Engineer: The site on UPF0102 protein SAMN04488090_1648, from Cytophagales, mixes greasy side chains, charges of both signs and strand backbone that needs hydrogen-bond partners. How does a 72-residue minibinder satisfy them all?

The target is MAEHLITGEKGEDMAAFFLQKSGYEVVGRNYRSGKAEIDLIIRKNDWLIFVEVKTRSGVAFGYPESFVSPVKAALLKRAAEEYIFAVDWKGPIRFDIVSIILSRESAEIRHFEDAIP

The starting binder is SADERLFEALKPDAEPQLRVMVREVEERAERRAASGLPPDGEDGEPTDLTLTFPQAVDYLAATMLEKIKAAQ

Co-folded model of the target and the binder:
Amino acid sequence: MAEHLITGEKGEDMAAFFLQKSGYEVVGRNYRSGKAEIDLIIRKNDWLIFVEVKTRSGVAFGYPESFVSPVKAALLKRAAEEYIFAVDWKGPIRFDIVSIILSRESAEIRHFEDAIP
Amino acid sequence: SADERLFEALKPDAEPQLRVMVREVEERAERRAASGLPPDGEDGEPTDLTLTFPQAVDYLAATMLEKIKAAQ
Repeated sequence: MAEHLITGEKGEDMAAFFLQKSGYEVVGRNYRSGKAEIDLIIRKNDWLIFVEVKTRSGVAFGYPESFVSPVKAALLKRAAEEYIFAVDWKGPIRFDIVSIILSRESAEIRHFEDAIP
Repeated sequence: SADERLFEALKPDAEPQLRVMVREVEERAERRAASGLPPDGEDGEPTDLTLTFPQAVDYLAATMLEKIKAAQ
């Protein structure tokens, strides 16, 4: 089913554009390692940063938008290790979340630095 | 400029796509509520960027323009 394909793809596009305008360079998109996928991989200064993009409704209740489950976090970290090895990265790394909140009246983009323990 | 003309040509495509995105996130939230699942959450944390719907259409069109330029 393709019912969520547009939202995921376009949400990632918006996040990438937002990050680029914020001074980041996008160096990878939809990087896959086994069962895990990293939505965006970005650079700024000496940092290599792995980004999870979340697009959601502005009327929803529940967990904070900065929440990533322990299982998801472990998968992301494993995929990141593979990428780090593949490009021989030796500098510091960080895991960020970009949240896009959509409604009929507005869009909100929030960037949470170092948000995945 | 050529970029401005392409941007304006992309806006009519961007608006329907944004409306689909809004519908999809709303339907997901409704399905979760109907199933008794917790909805996707939101805290009262500050936003980095807030856009009205027309501004979000412009933003989406700009992302489309950048992807076209990057493919060249």

Analyst: It starts with its first helix against target T7, K10 and L102, a loop passing F61 and R110, a strand paired with A107 and I109, and its second helix over M14 and F17. Every structure and binding effect here is computed, and only experiments could confirm them. Each mutant is compared with the parent, the best design so far.

Engineer: Suppose someone swaps in E24Q on the binder's first helix. Is that an upgrade for binding?

Analyst: No, more of a predicted wash, so the parent stays. Glutamine keeps glutamate's hydrogen bonds to target T7 and adds one to the backbone of E3. The charge seems dispensable.

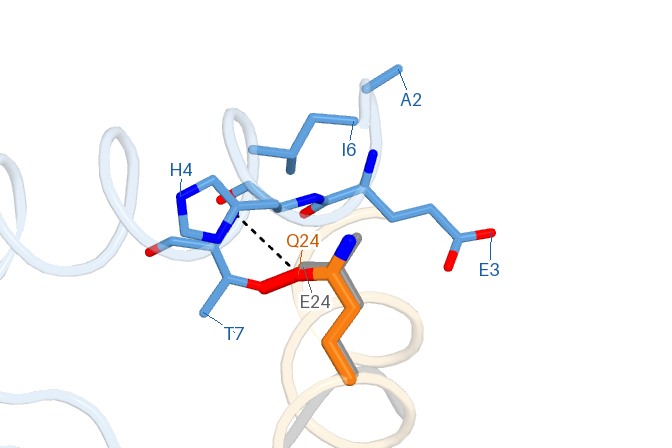
E24Q near target E3 and T7, with the old side chain gray, the new one orange and target residues blue. The close-ups each come from a single predicted structure, whose polar contacts are dashed; the text counts only contacts that most of the models share.

Engineer: How would you describe the impact of L49D, in the strand?

Analyst: Strongly negative in the prediction. Leucine rests against target F18 and I109 while its backbone pairs with I109. The mutant has no reliable bound structure, plausibly because burying a carboxylate in that greasy patch is costly.

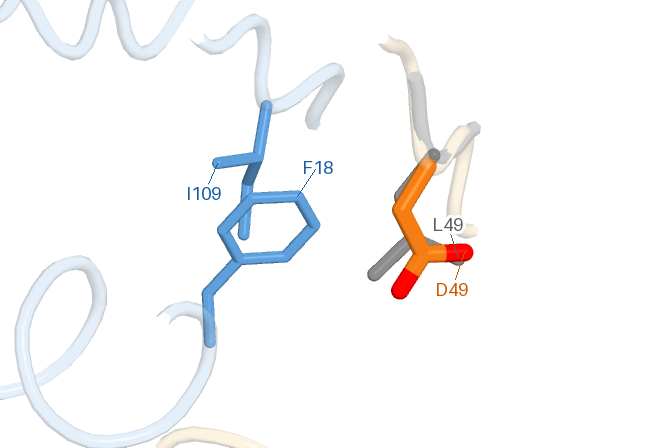
L49D with target F18 and I109.

Engineer: What's your verdict on L51W, further along: help, hindrance or neither?

Analyst: A major predicted hindrance. L51 pairs with target A107 through its backbone, and with tryptophan the complex cannot be modelled confidently. The large ring may disturb the strand, but the contacts don't establish that.

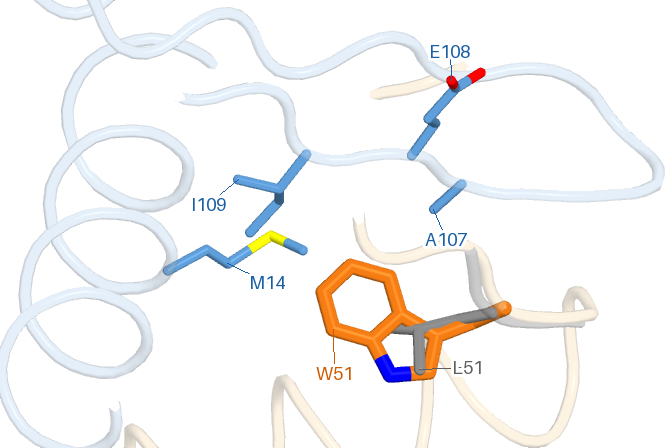
L51W with target M14, A107 and I109.

Engineer: Would Q17L, in the first helix, be an upgrade?

Analyst: Yes, a predicted upgrade, and it becomes the parent. Glutamine's hydrogen bond to target K10 disappears, and leucine only grazes I6 and K10. The contacts hardly explain the gain, though leucine generally favors helices and sheds water more easily.

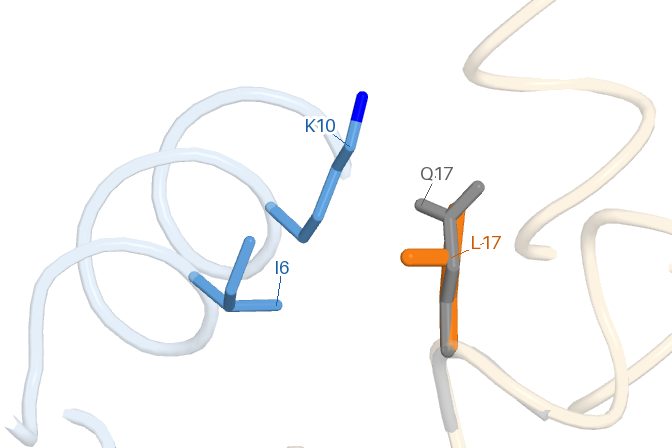
Q17L with target I6 and K10.

Engineer: What impact does L60F/E66L have, in the second helix?

Analyst: Negative, by prediction, so neither swap stays. Phenylalanine meets target K10 and M14 as L60 does, and leucine takes over E66's contact with F17. Greasier side chains find no new partners here, and I can't separate their effects.

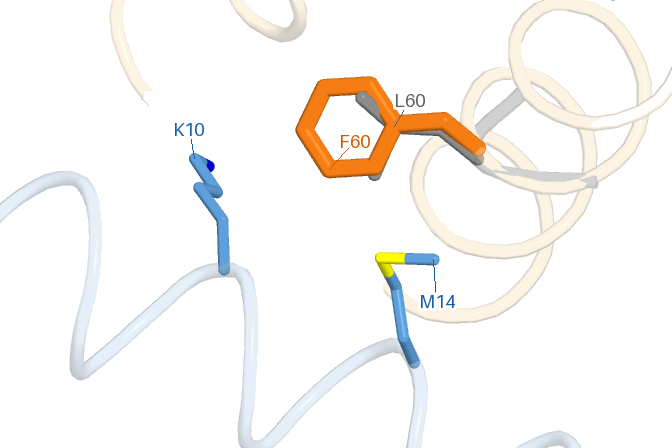
L60F with target K10 and M14.

Engineer: Does the strand swap T50V help, hinder or neither?

Analyst: Neither, really, as modelled. Threonine skims target A107 and E108, while the similarly shaped valine settles against E108. Elsewhere, binder Y59 loses contact with target F18, perhaps offsetting that. T50 stays.

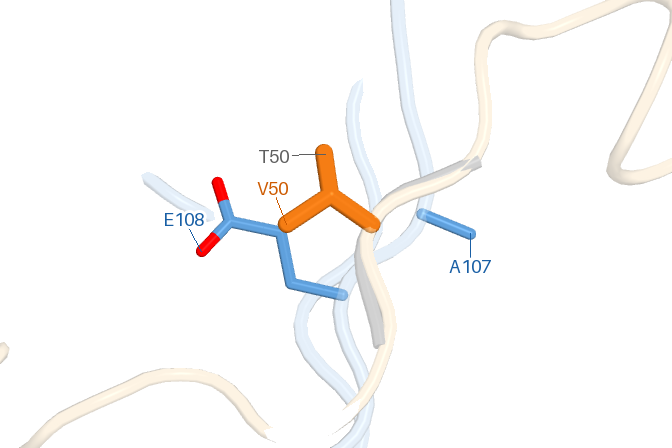
T50V with target A107 and E108.

Engineer: Suppose the loop takes E42R. An upgrade?

Analyst: Yes, binding is expected to improve, and it carries forward. Glutamate forms a salt bridge with target R110, whereas arginine bridges to E108. In a loop rich in acids, a positive charge may complement this mixed surface better.

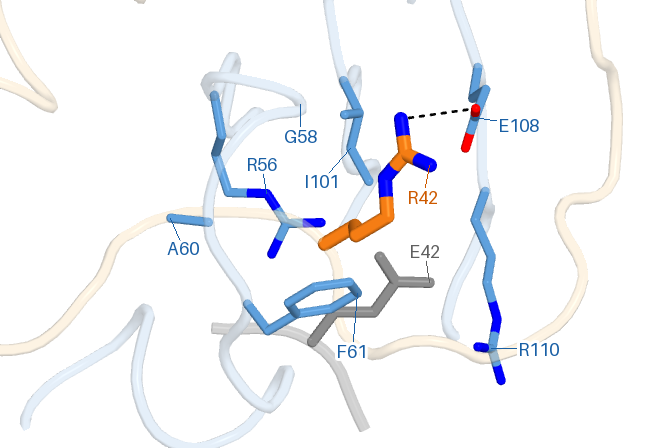
E42R with target E108 and R110.

Engineer: How would you describe the impact of D48F, in the strand?

Analyst: Severely negative, the prediction says. Aspartate touches target F18 and R110, pairs with the backbone of I109 and hydrogen-bonds to that of H111. Phenylalanine keeps only the R110 contact. Binder T47 picks up H111, so I infer that the strand pairing is rearranged.

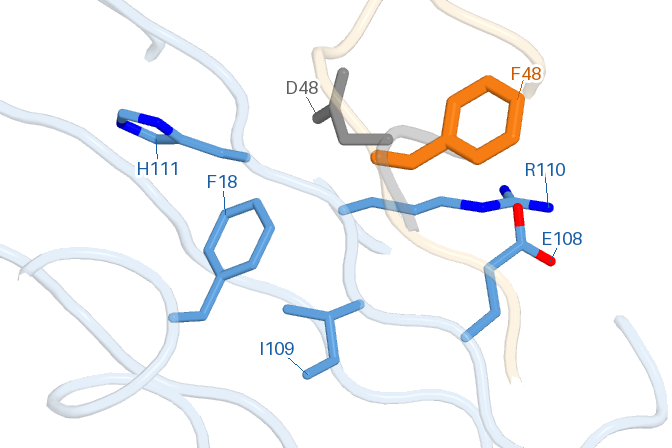
D48F with target F18, I109, R110 and H111.

Engineer: Your verdict on L51R/E66H, in the strand and second helix?

Analyst: A large computed hindrance. Arginine keeps the backbone bond to target A107, and histidine keeps the F17 contact while adding a hydrogen bond to Q20, so those contacts don't explain it. Given L51W, I suspect position 51, but both mutants that replace E66 also fall behind.

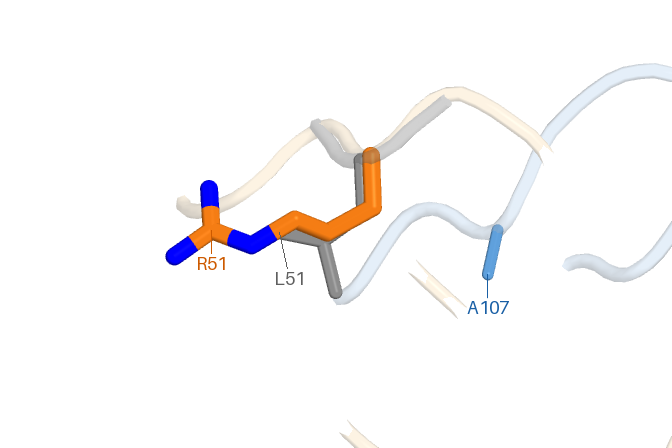
L51R with target A107.

Engineer: Would M21V/E24S upgrade the first helix?

Analyst: No, a steep predicted downgrade. Valine still touches target T7, K10 and L102. Serine keeps a hydrogen bond to T7 but loses its backbone, along with E3 and H4. Shortening both side chains may leave this face underfilled, though neither can be blamed alone.

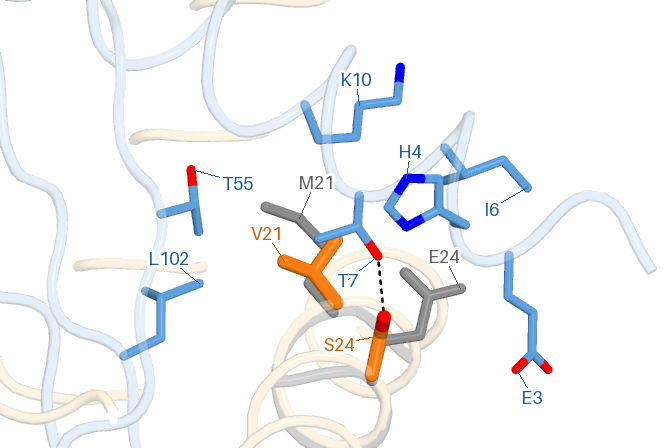
M21V/E24S with target E3, H4, T7, K10 and L102.

Engineer: What is the impact of D43G, in the loop?

Analyst: Negligible in the model, and D43 stays. Glycine gives up contact with target P64 and a salt bridge to R110, merely brushing Y63. Binder D40 gains a backbone hydrogen bond to target R56, which may compensate.

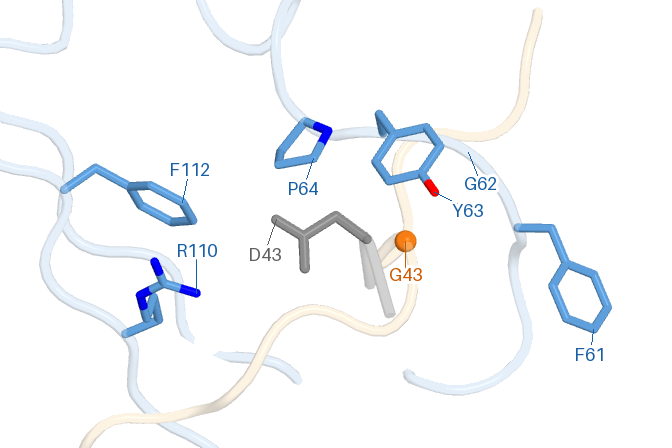
D43G with target Y63, P64 and R110.

Engineer: And T63A in the second helix: help, hindrance or neither?

Analyst: A predicted help, giving a new parent. Alanine keeps threonine's contacts with target D13 and F17 but lets go of M14. Meanwhile binder L17 and M21 gain contact with target I6. A smaller, helix-favoring residue may let both helices seat better.

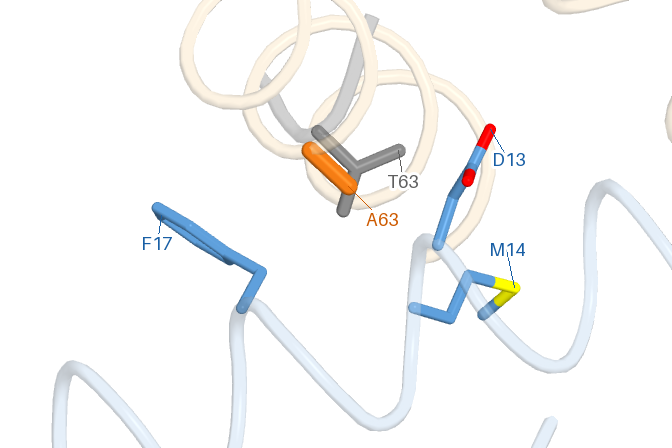
T63A with target D13, M14 and F17.

Engineer: Suppose the loop now takes R42E. Is that an upgrade?

Analyst: No, a computed downgrade, so arginine stays. Its contact with target G58 and bridge to E108 give way to contact with E65 and a bridge to R110. Binder D43 loses its own R110 bridge, suggesting that the acids compete for one partner.

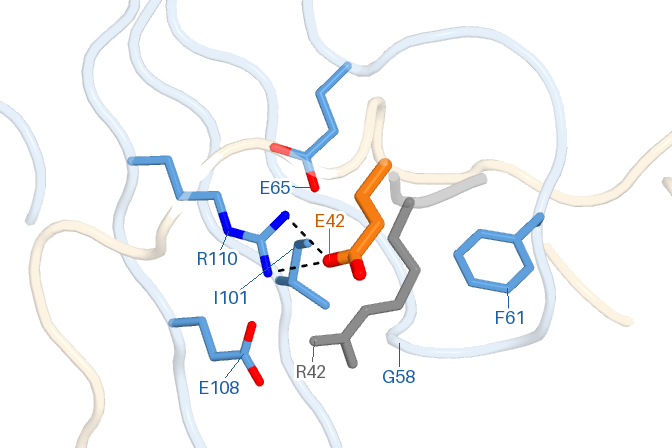
R42E with target G58, E65, E108 and R110.

Engineer: How would you describe E24Y/R28E, in the first helix?

Analyst: Its predicted impact is negligible, and the parent holds. Tyrosine lies against target E3, H4 and T7 without the hydrogen bonds to T7. R28 touches target R56 despite their like charges, while glutamate finds no lasting partner. Packing may substitute for hydrogen bonding at 24, or the swaps may cancel.

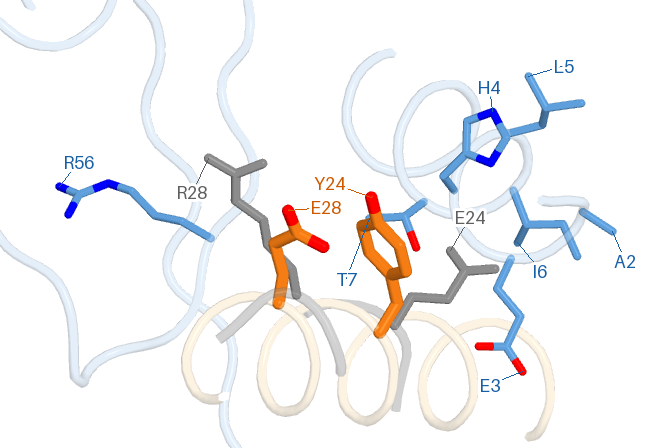
E24Y/R28E with target E3, H4, T7 and R56.

Engineer: Your verdict on A29L/L60I, one in each helix?

Analyst: A hindrance, as predicted. Leucine at 29 turns a faint contact with target S57 into a firm one, but isoleucine at 60 keeps only M14 and loses K10. The loop also loses backbone bonds to target Y63. Leucine's shape may suit 60 best, though neither replacement there comes alone.

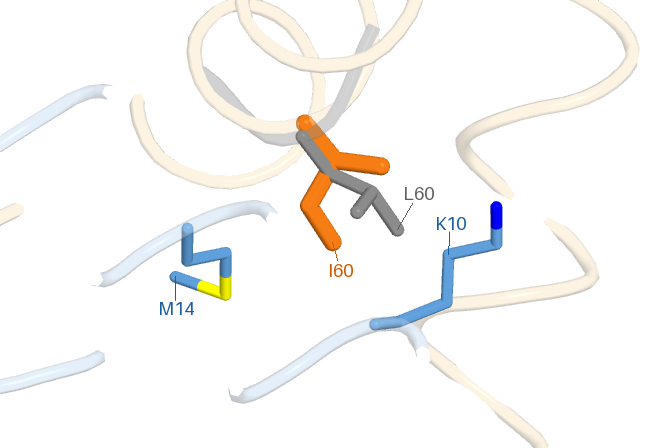
L60I with target K10 and M14.

Engineer: Would D43G be an upgrade on the current parent?

Analyst: No, another modelled wash, so it isn't kept. Here aspartate bridges to target R110 but also sits near the negative E65. Glycine, just grazing G62 and Y63, removes both attraction and repulsion, which may balance.

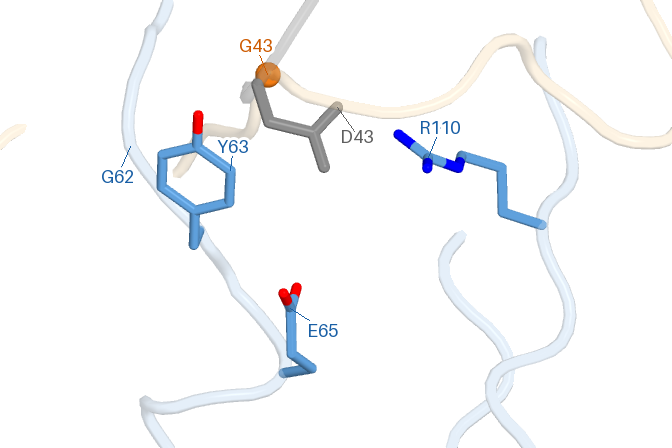
D43G with target G62, Y63, E65 and R110.

Engineer: What impact does V22N/T47A have, in the first helix and loop?

Analyst: Positive, by prediction, and both enter the parent. Asparagine loosens valine's contacts with target L102, S103 and R104, and alanine keeps E108 but loses R110. Binder R42, however, gains hydrogen bonds to the backbone of target G58 and A60. The loop may settle better, but neither swap earns the credit alone.

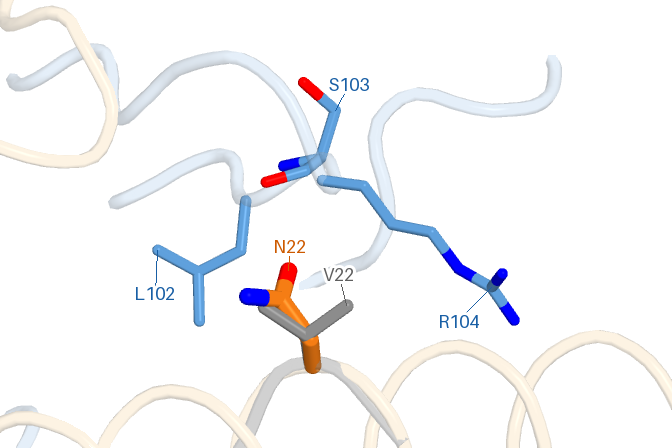
V22N with target L102, S103 and R104.

Engineer: Does G41S, in the loop, help, hinder or neither?

Analyst: It is expected to hinder. Glycine lies lightly against target R56, G62, Y63 and their neighbors, whereas serine holds no stable contact, and binder P38 loses target Y63. The loop probably needs glycine's small size or unusual backbone angles.

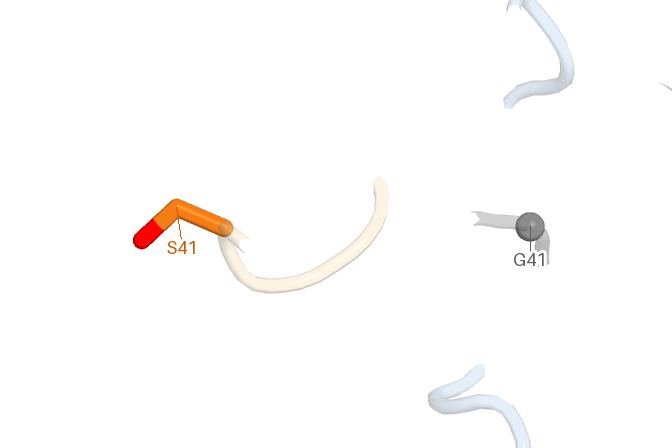
G41S, with the old binder laid onto the new pose and no target residue close enough to draw.

Engineer: Suppose someone swaps in E26Q/A47G, in the first helix and loop. An upgrade?

Analyst: No, a predicted downgrade. Glutamine trades a salt bridge with target R104 for a hydrogen bond to S57, and glycine loses alanine's firm contact with E108. The missing charge, a floppier loop or both could be responsible.

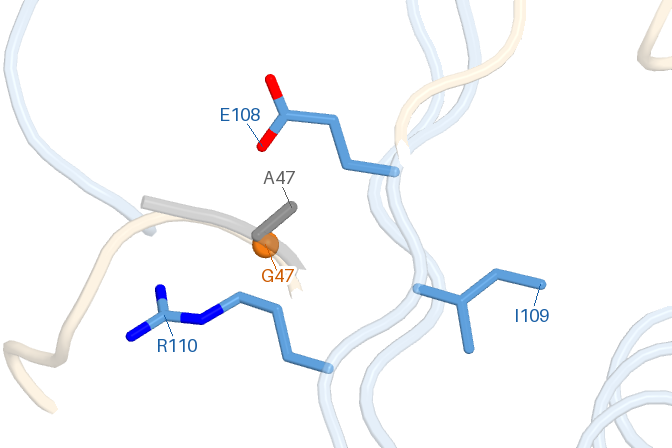
A47G with target E108, I109 and R110.

Engineer: Which design comes out best overall?

Analyst: The one carrying Q17L/V22N/E42R/T47A/T63A. It is predicted to bind far better than the start, with a confidently modelled interface.

Its sequence is SADERLFEALKPDAEPLLRVMNREVEERAERRAASGLPPDGRDGEPADLTLTFPQAVDYLAAAMLEKIKAAQ

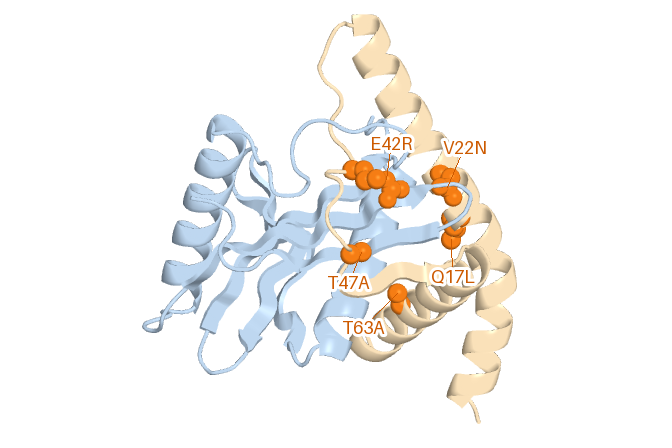
The whole final complex, with the target pale blue, the binder pale orange and side chains that differ from the start as orange spheres.

Engineer: So what does this target want from a binder?

Analyst: The predictions favor a strand paired with target A107, I109 and H111, carrying aspartate at 48, leucine at 49 against F18 and I109, and leucine at 51. Phenylalanine at 48, aspartate at 49 and tryptophan at 51 each bring large predicted losses.

On the helices, they favor nonpolar L17 and M21 around target I6, Y59 and L60 across F17, F18 and M14, and a small alanine at 63. Position 24 appears to accept several longer side chains against target T7. E26 is worth keeping opposite target R104, although that evidence comes from a paired swap.

In the loop, they favor glycine at 41 and arginine at 42, reaching target E108, while D43's salt bridge appears optional. Avoid another acid at 42, avoid shortening 21 and 24 together, and don't assume that an extra contact or a greasier side chain improves predicted binding.